# Substitutions in a nanobody designed against a Pasteurellaceae type II toxin-antitoxin RelE/ParE family toxin

Target sequence: MRIFKTKAFNKFAQKNHILDSELLEAVVRAEQGLIDTDLGGAIIKQRIAREGQGRSGGFRSFIFYRINENSYFVAGISKNARNNISAQELAALKKLAKAYAALTPQQIELQIQNRLFIEVLPEGKHE

Starting nanobody (the binder), numbered sequentially rather than by an antibody scheme: QVQLQESGGGLVQAGGSLRLSCAASGNDDDDDFAGWYRQAPGKEREFVAAIGESKISAYADSVKGRFTISRDNAKNTVYLQMNSLKPEDTAVYYCASGFVDYWGQGTQVTVSS

Computed backbone of the complex, before any changes:
């Protein structure tokens, strides 16, 4: 499975000092069947545990999960935000997830080249 | 902190076209998606189209093939090209940023038969 951040999520992660290792751990939990919220349509909301004080006080993210063996962190949610996604927003996300499912490998690679998708890699494995 | 300004609405005959614009100002580092929603009198607001910074886009089934969403990231502007307009497209069109954290004031689109 390849794991990506969108450009906007990467800005959120940098602003909040969220490490790629913390994003990877959130996906590993999902792979083990530990999904915090399944929103349907290949969309999950997953807590991002922070180093230091264990997993309390972490951030949450909407993830397009397991779309053609890829997962995408698309939006971050701070722990203090009042965040309920509306039915209209969820409908929009589901349509966007379907658009992600239609991407060819070449289209994905173009997004990486344009720095619109940033790959999440295990520590010490950057190519 | 984001301000959204819609423009381009108006009166058009059925079969005609309009182009809506949404200019965003302010700091919005956390939002990947921008979109258009619409609300007809006596109806709930509904999703029309969304687009990310990647320009990956999606549409409601009712407008797919007729409407095209696009964006200019350098200008922080999102566009909705509406072709083959029908009276059923009559509504106030709202631009939204992120997961509806920010809304514009809306622009009226009226399609006459």
């Amino acid at each position: 499975m390849r794991i990506f951040k969108t450009k906007a999520f990467n800005k959120f992660a940098q602003k909040n000092h969220i490490l790629d290792s913390e994003l990877l751990e959130a996906v590993v939990r999902a792979e083990q069947g530990l999904i915090d919220t399944d929103l349907g349509g290949a969309i999950i909301k997953q807590r991002i545990a922070r180093e230091g004080q264990g997993r309390s006080g972490g951030f949450r993210s909407f993830i397009f999960y397991r779309i053609n063996e890829n997962s995408y962190f698309v939006a971050g949610i701070s722990k203090n935000a009042r965040n309920n996604i509306s039915a209209q927003e969820l409908a929009a996300l589901k349509k966007l997830a379907k658009a992600y499912a239609a991407l060819t490998p070449q289209q994905i690679e173009l997004q990486i080249q344009n720095r619109l998708f940033i790959e999440v890699l295990p520590e010490g494995k950057h190519e | 902190q984001v301000q959204l300004q819609e423009s381009g609405g108006g009166l058009v005959q059925a079969g005609g076209s309009l182009r809506l614009s949404c200019a965003a100002s302010g700091n919005d580092d956390d939002d990947d998606f921008a979109g258009w929603y619409r609300q007809a009198p006596g109806k709930e607001r509904e999703f029309v189209a969304a687009i990310g910074e990647s320009k990956i886009s999606a549409y409601a089934d009712s407008v797919k093939g007729r409407f095209t969403i696009s964006r200019d990231n350098a200008k922080n502007t999102v566009y909705l090209q509406m072709n083959s307009l029908k009276p059923e497209d009559t509504a106030v069109y709202y631009c939204a940023s992120g997961f509806v954290d920010y809304w514009g004031q809306g622009t009226q689109v009226t399609v006459s038969s």

All structures and changes in binding were computed, not measured.

## 1. p.Gly98Ile

Binder Gly98, in CDR3, had no stable contact with the target. With p.Gly98Ile, the mutant outperformed the starting design in silico and became the current lead. Ile98 packed against target Glu89 and Leu93, and binder Phe33 gained target Tyr100, although binder Phe99 lost its packing on Glu89. The nonpolar side chain probably filled space against the target helix that glycine had left empty.

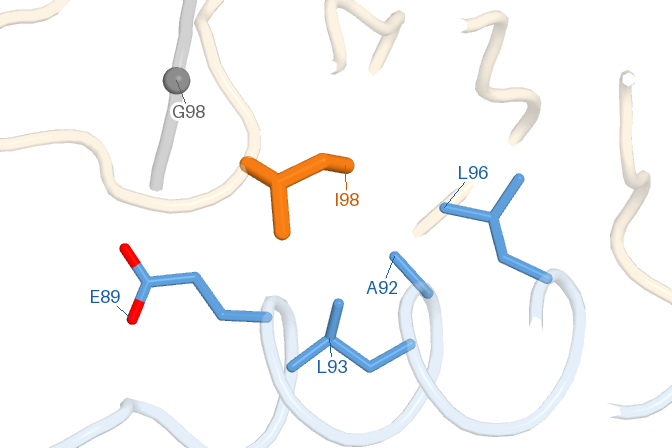
Binder p.Gly98Ile near target Glu89, Ala92 and Leu93, with the old side chain gray, the new one orange and target residues blue. These views use one predicted model apiece and draw its polar contacts as dashes; the description keeps to bonds found in a majority of the models.

## 2. p.Asp30Gly

Binder Asp30, in CDR1, rested on target Phe12. The p.Asp30Gly mutant ranked about level with the current lead and was not kept. Gly30 formed a backbone-to-backbone hydrogen bond with target Gly76, which may have offset the lost packing.

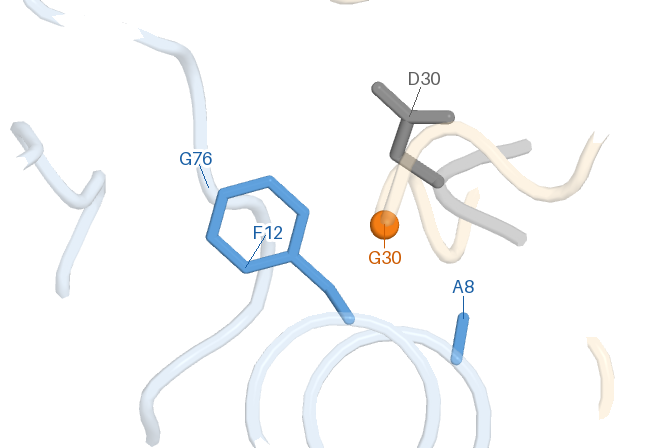
Binder p.Asp30Gly near target Ala8, Phe12 and Gly76.

## 3. p.Asp30Asn

The substitution p.Asp30Asn removed the charge from the same binder residue beside target Phe12. Predicted binding was essentially unchanged, and Asp30 stayed. Asn30 only grazed Phe12, suggesting that neither the charge nor close packing mattered much here.

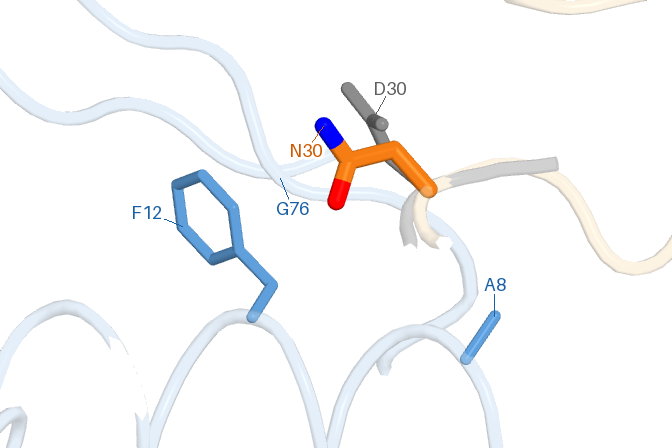
Binder p.Asp30Asn near target Ala8, Phe12 and Gly76.

## 4. p.Ser54Arg

Binder Ser54, in CDR2, lightly touched target Tyr100, Gln111 and Leu116. The p.Ser54Arg mutant was predicted to bind far more weakly than the current lead and was discarded. Arg54 packed on Leu116 and made a backbone hydrogen bond to Gln111, but binder Ile56 lost target Ala99, and binder Asp101 came near the like-charged target Glu89. The long, charged side chain may have unsettled how the binder sat.

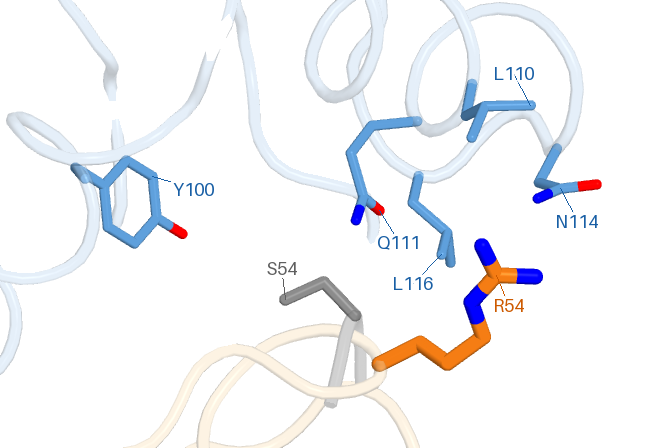
Binder p.Ser54Arg near target Tyr100, Gln111 and Leu116.

## 5. p.Asp31Ile and p.Asp32Glu

In CDR1, binder Asp31 grazed target Ala8 and binder Asp32 packed against it. Together, p.Asp31Ile and p.Asp32Glu were predicted to boost binding, and both entered the current lead. Ile31 still only brushed Ala8, Glu32 packed on target Thr6, and binder Asp30 gained target Lys11. Less charge in this acidic loop or the longer reach of glutamate could have helped, but the effects were not separated.

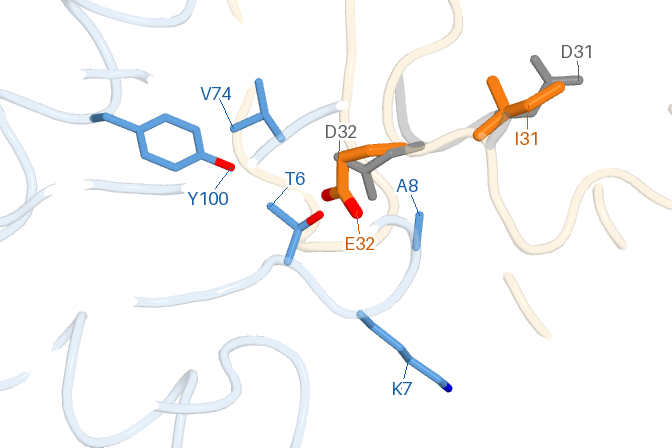
Binder p.Asp31Ile and p.Asp32Glu near target Thr6, Lys7 and Ala8.

## 6. p.Ala34Met, p.Phe99Leu and p.Val100Phe

Binder Ala34, in CDR1, had no stable target contact. In CDR3, Phe99 packed on target Phe62, Ala75 and Leu93 and made a backbone hydrogen bond to Glu89, which binder Val100 grazed. The combination of p.Ala34Met, p.Phe99Leu and p.Val100Phe ranked better and became the current lead.

Met34 likewise made no lasting contact. Leu99 exchanged target Ala75 for Ile85 and kept the other interactions, while Phe100 covered target Ala75 and Ile77. Binder Ile98 gained target Ala92, and binder Asp30 lost target Lys11. Broader coverage of the nonpolar strand surface was a plausible cause, though no single substitution could be credited.

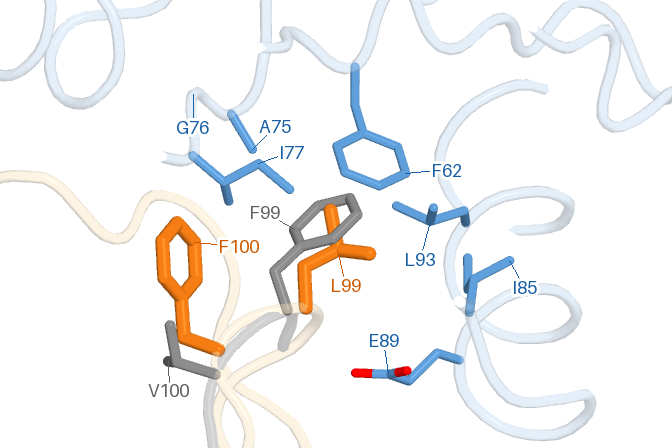
Binder p.Phe99Leu and p.Val100Phe near target Phe62, Ala75, Ile77, Ile85 and Leu93.

## 7. p.Glu32Val, p.Phe33Trp and p.Glu53Asp

Binder Glu32 touched target Thr6, Phe33 lay among target Phe64, Val74, Leu93, Leu96 and Tyr100, and Glu53 in CDR2 formed a salt bridge with target Lys7. Combining p.Glu32Val, p.Phe33Trp and p.Glu53Asp was computed to be highly unfavorable, and none was kept. Val32 and Asp53 both moved to target Ala8, abandoning Thr6 and Lys7. Trp33 exchanged Tyr100 for target Ala75, while binder Phe100 lost Ala75 and binder Ile98 lost Leu93. The larger ring may have crowded its neighbors, and the shorter acid may have fallen short of Lys7.

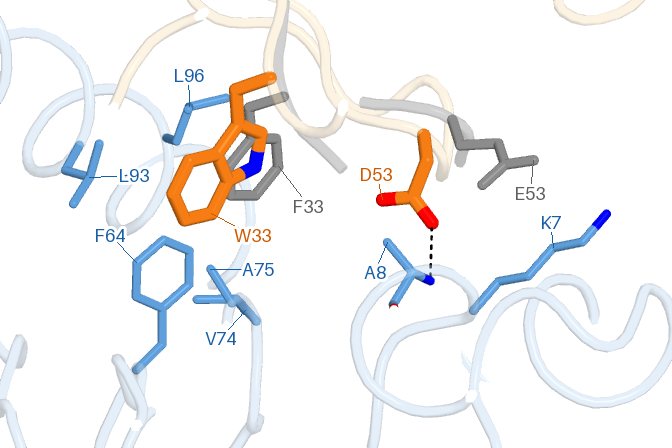
Binder p.Phe33Trp and p.Glu53Asp near target Lys7, Ala8, Phe64, Val74 and Leu93.

## 8. p.Glu32Leu and p.Ser54Thr

In the current lead, binder Glu32 packed on target Thr6 and Ser54 made a backbone hydrogen bond to target Gln111. The mutant carrying p.Glu32Leu and p.Ser54Thr underperformed in silico and was dropped. Leu32 moved to target Ala75, Thr54 left Gln111 for Thr6, and binder Phe33 lost target Phe64 and Tyr100. Either substitution might have shifted the loops and loosened the packing around Phe33.

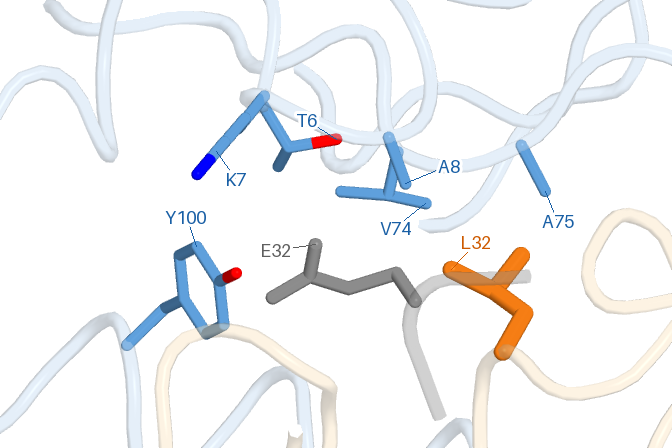
Binder p.Glu32Leu near target Thr6, Val74 and Ala75.

## 9. p.Asp28Thr and p.Ser54Ala

Binder Asp28, in CDR1, had no stable target contact, whereas Ser54 bonded to target Gln111. Introducing p.Asp28Thr and p.Ser54Ala had little predicted effect, so the current lead stood. Thr28 stayed clear of the target, and binder Asp29 lost its salt bridge to target Lys15. Ala54 preserved the backbone hydrogen bond, suggesting that the serine hydroxyl was dispensable.

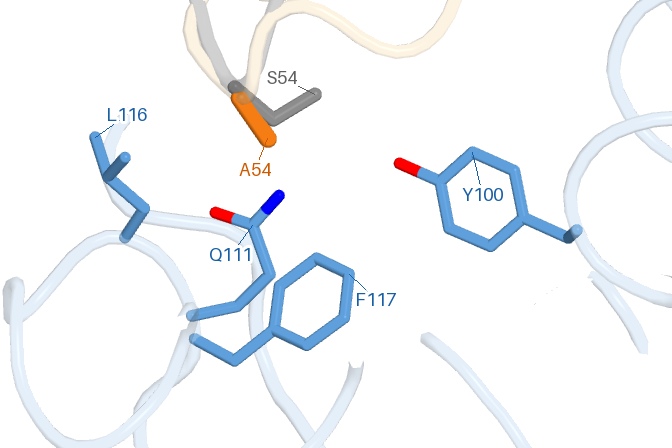
Binder p.Ser54Ala near target Tyr100, Gln111 and Leu116.

## 10. p.Tyr59Gln

Binder Tyr59, in CDR2, made only glancing contact with target Lys95. The substitution p.Tyr59Gln was computed to be neutral and was not adopted. Gln59 touched Lys95 just as lightly, as expected of a peripheral position.

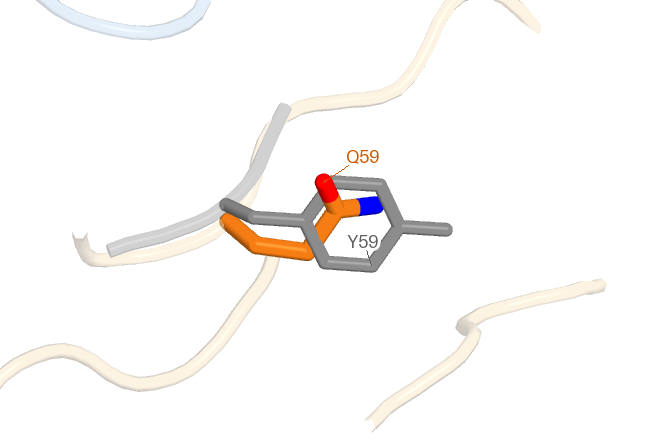
Binder p.Tyr59Gln, with no target residue near enough to be drawn.

## 11. p.Glu32Asp and p.Ile98Leu

Binder Glu32 contacted target Thr6, and Ile98 packed on target Ala92 and Leu93. The pair p.Glu32Asp and p.Ile98Leu was predicted to diminish binding and was set aside. Asp32 hydrogen-bonded to Thr6 and packed on target Ala8, but Leu98 lost Leu93, and binder Glu53 lost its salt bridge to target Lys7. Either loss could have contributed; leucine's different branching may have fitted the helix less well.

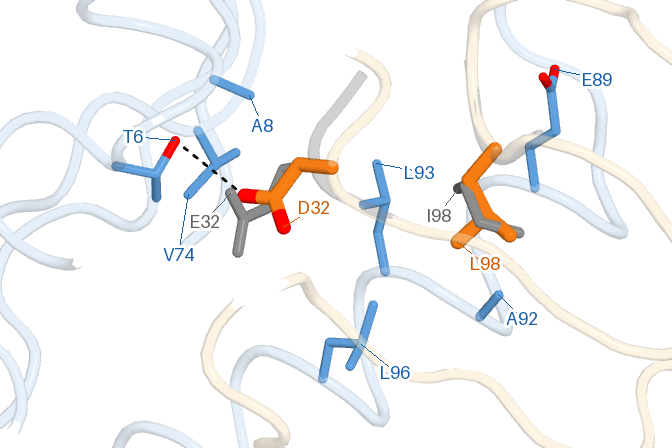
Binder p.Glu32Asp and p.Ile98Leu near target Thr6, Ala8, Ala92 and Leu93.

## 12. p.Glu32Arg, p.Tyr59His and p.Phe100Asn

Binder Glu32 lay on target Thr6, Tyr59 grazed target Lys95, and Phe100 covered target Ala75 and Ile77. With p.Glu32Arg, p.Tyr59His and p.Phe100Asn, the mutant ranked far worse and was discarded. Arg32 moved to target Ala8 and Ala75, His59 remained peripheral, and Asn100 merely brushed target Glu89. Binder Phe33 also lost target Phe64 and Tyr100. Lost nonpolar packing and a positive charge near the target's lysine-rich helix were both plausible causes.

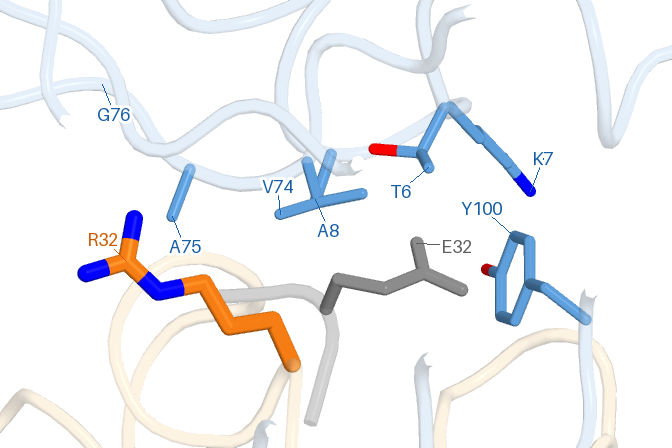
Binder p.Glu32Arg near target Thr6, Lys7, Ala8 and Ala75.

## 13. p.Glu32Asp, p.Phe33Tyr and p.Leu99Val

Binder Glu32 touched target Thr6, Phe33 occupied the hydrophobic patch around target Val74, and Leu99 packed on target Phe62, Ile85 and Leu93. Together, p.Glu32Asp, p.Phe33Tyr and p.Leu99Val were predicted to diminish binding sharply, and the current lead was retained.

Asp32 again hydrogen-bonded to Thr6. Tyr33 hydrogen-bonded to target Tyr100 but lost Phe64, Val74 and Leu93. Val99 exchanged target Ile85 for Ala75 and lost the backbone hydrogen bond to Glu89, and the salt bridges to target Lys7 and Lys15 disappeared. A hydroxyl may have suited the nonpolar patch poorly, although its effect was not isolated.

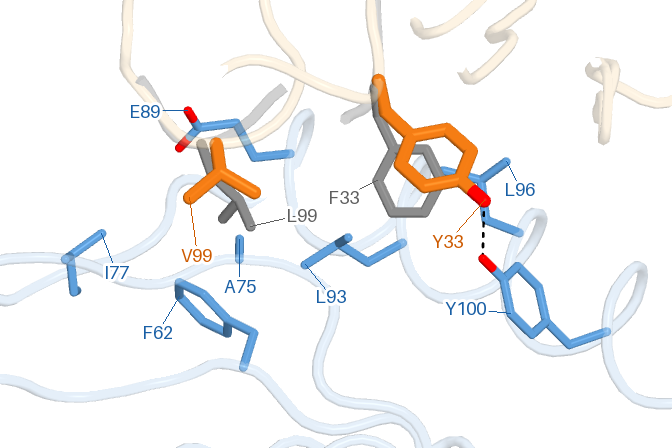
Binder p.Phe33Tyr and p.Leu99Val near target Phe62, Leu93, Leu96 and Tyr100.

## 14. p.Ser54Ala and p.Phe100Ile

Binder Ser54 bonded to target Gln111, and Phe100 packed on target Ala75 and Ile77. The mutant with p.Ser54Ala and p.Phe100Ile was predicted to bind more weakly and was not kept. Ala54 retained the bond and packed on target Leu116, but Ile100 only skimmed target Gly76, Ile77 and Glu89. Binder Glu53 also lost target Lys7. Because Ala54 had been tolerated in mutant 9, removal of the aromatic ring was the likelier cause.

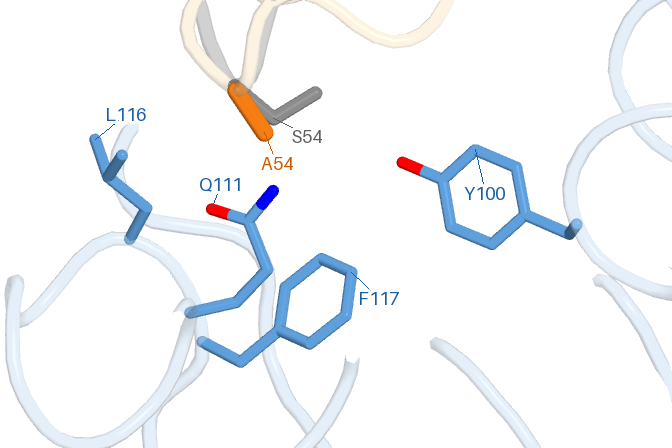
Binder p.Ser54Ala near target Tyr100, Gln111 and Leu116.

## 15. p.Ser57Tyr

Binder Ser57, in CDR2, lightly touched target Ala99. The p.Ser57Tyr mutant performed much like the current lead in silico and did not replace it. Tyr57 only grazed target Leu96 and Ala99, so its extra bulk apparently found little to pack against.

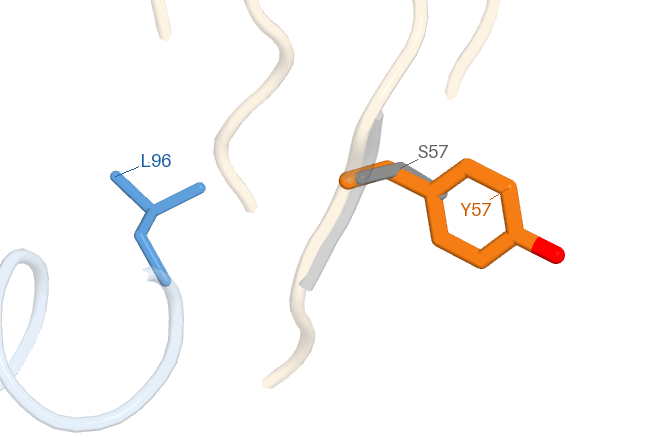
Binder p.Ser57Tyr near target Leu96.

## 16. p.Asp30Val

Binder Asp30 still rested on target Phe12. With p.Asp30Val, predicted binding hardly moved, and aspartate was retained. Val30 packed on target Lys11, Phe12 and Lys15 without evident benefit, suggesting, as glycine and asparagine had, a permissive position.

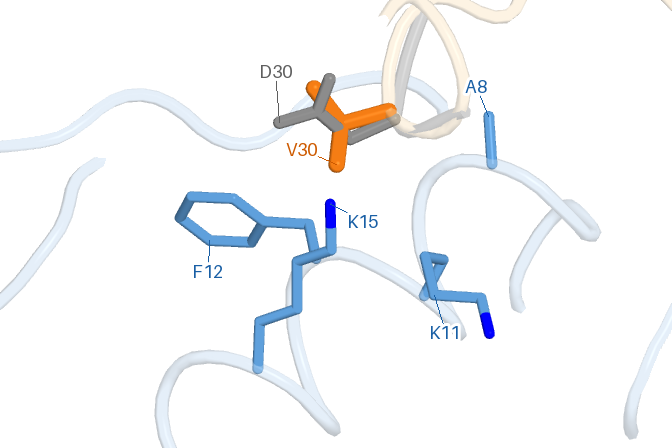
Binder p.Asp30Val near target Lys11, Phe12 and Lys15.

## 17. p.Asp101Ser

Binder Asp101, in CDR3, was in marginal contact with target Arg82 and Glu89. The p.Asp101Ser mutant ranked about the same and was not carried forward. Ser101 brushed only Glu89. Any attraction to Arg82 and repulsion from Glu89 had probably been weak or balanced.

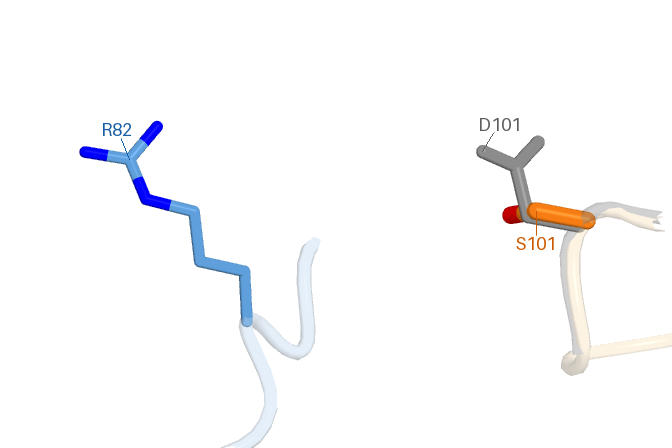
Binder p.Asp101Ser near target Arg82.

## 18. p.Ile31Thr

Binder Ile31 made only slight contact with target Ala8. The p.Ile31Thr mutant underperformed by a wide margin in silico, and isoleucine stayed. Thr31 had no stable target contact. Binder Asp30 lost target Phe12, Phe33 lost target Tyr100, and Glu53 lost its salt bridge to target Lys7, although binder Asp28 gained one to target Lys11. Direct contact at position 31 could not explain so large an effect; isoleucine may instead have supported the shape of CDR1.

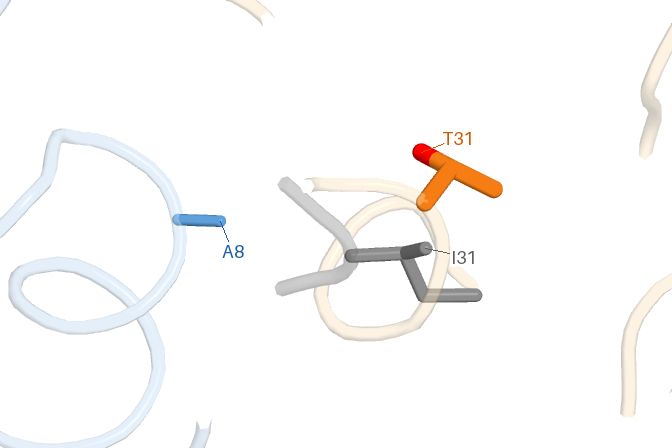
Binder p.Ile31Thr near target Ala8.

## 19. p.Ser54Asp and p.Phe100Ile

Binder Ser54 made its backbone hydrogen bond to target Gln111, and Phe100 lay over target Ala75 and Ile77. Pairing p.Ser54Asp with p.Phe100Ile was computed to be unfavorable, and neither was kept. Asp54 retained that bond, added another to target Tyr100 and packed on target Leu116. As in mutant 14, Ile100 made only light contacts and binder Glu53 lost target Lys7, pointing again to the shared loss of phenylalanine.

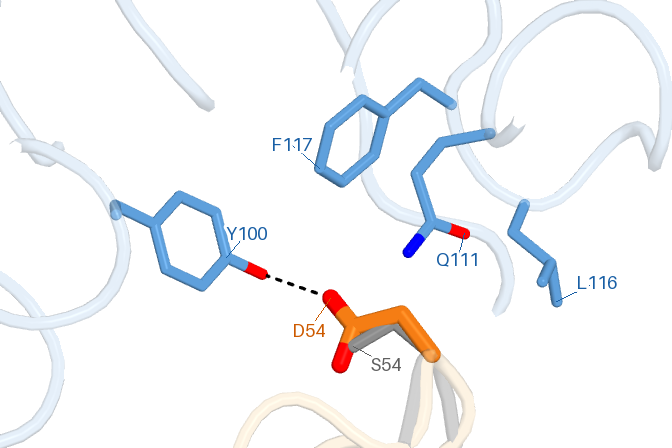
Binder p.Ser54Asp near target Tyr100, Gln111 and Leu116.

## Final design

The best design was mutant 6, which carried p.Asp31Ile, p.Asp32Glu, p.Ala34Met, p.Gly98Ile, p.Phe99Leu and p.Val100Phe. It ranked far better than the starting design, and its interface was predicted with confidence.

Final sequence: QVQLQESGGGLVQAGGSLRLSCAASGNDDDIEFMGWYRQAPGKEREFVAAIGESKISAYADSVKGRFTISRDNAKNTVYLQMNSLKPEDTAVYYCASILFDYWGQGTQVTVSS

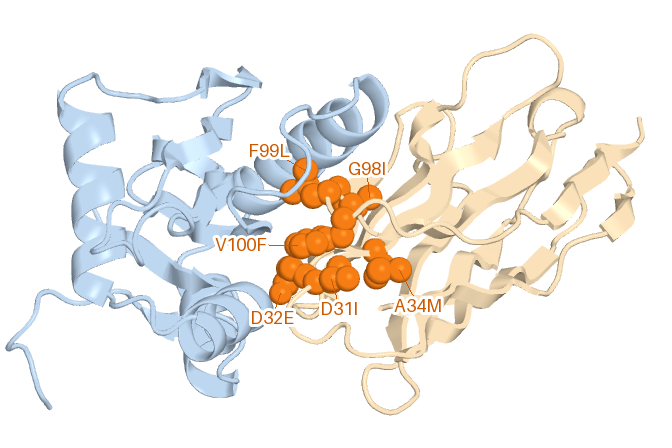
The final complex, with the target pale blue, the binder pale orange and side chains that differ from the start as orange spheres.

## What the predictions favored

The predictions favored nonpolar coverage of the target's strands and the helix around Leu93. Binder Phe33 contacted target Phe64, Val74, Leu93, Leu96 and Tyr100. In CDR3, the preferred arrangement was Ile98 on target Ala92 and Leu93, Leu99 on target Phe62, Ile85 and Leu93, and an aromatic Phe100 on target Ala75 and Ile77. Binder Phe47, Ala50, Ile56 and Ala58 extended the packing across target Ala92 to Leu103 and Phe117, but were never varied.

Around this core, binder Asp29, Glu53 and Asp61 paired with target Lys15, Lys7 and Lys95, respectively, and binder Tyr37 and Arg45 hydrogen-bonded to target Gln88. The predictions also favored binder Ile31 despite its minimal contact, Glu32 against target Thr6, and a small residue at position 54. Binder positions 28, 30, 57, 59 and 101 appeared tolerant but offered no predicted gain.

The clearest substitutions to avoid were p.Ser54Arg and p.Ile31Thr, each strongly disfavored on its own. Replacing binder Glu32, Phe33, Glu53, Ile98, Leu99 or Phe100 was also disfavored, though only in combinations that left individual contributions uncertain.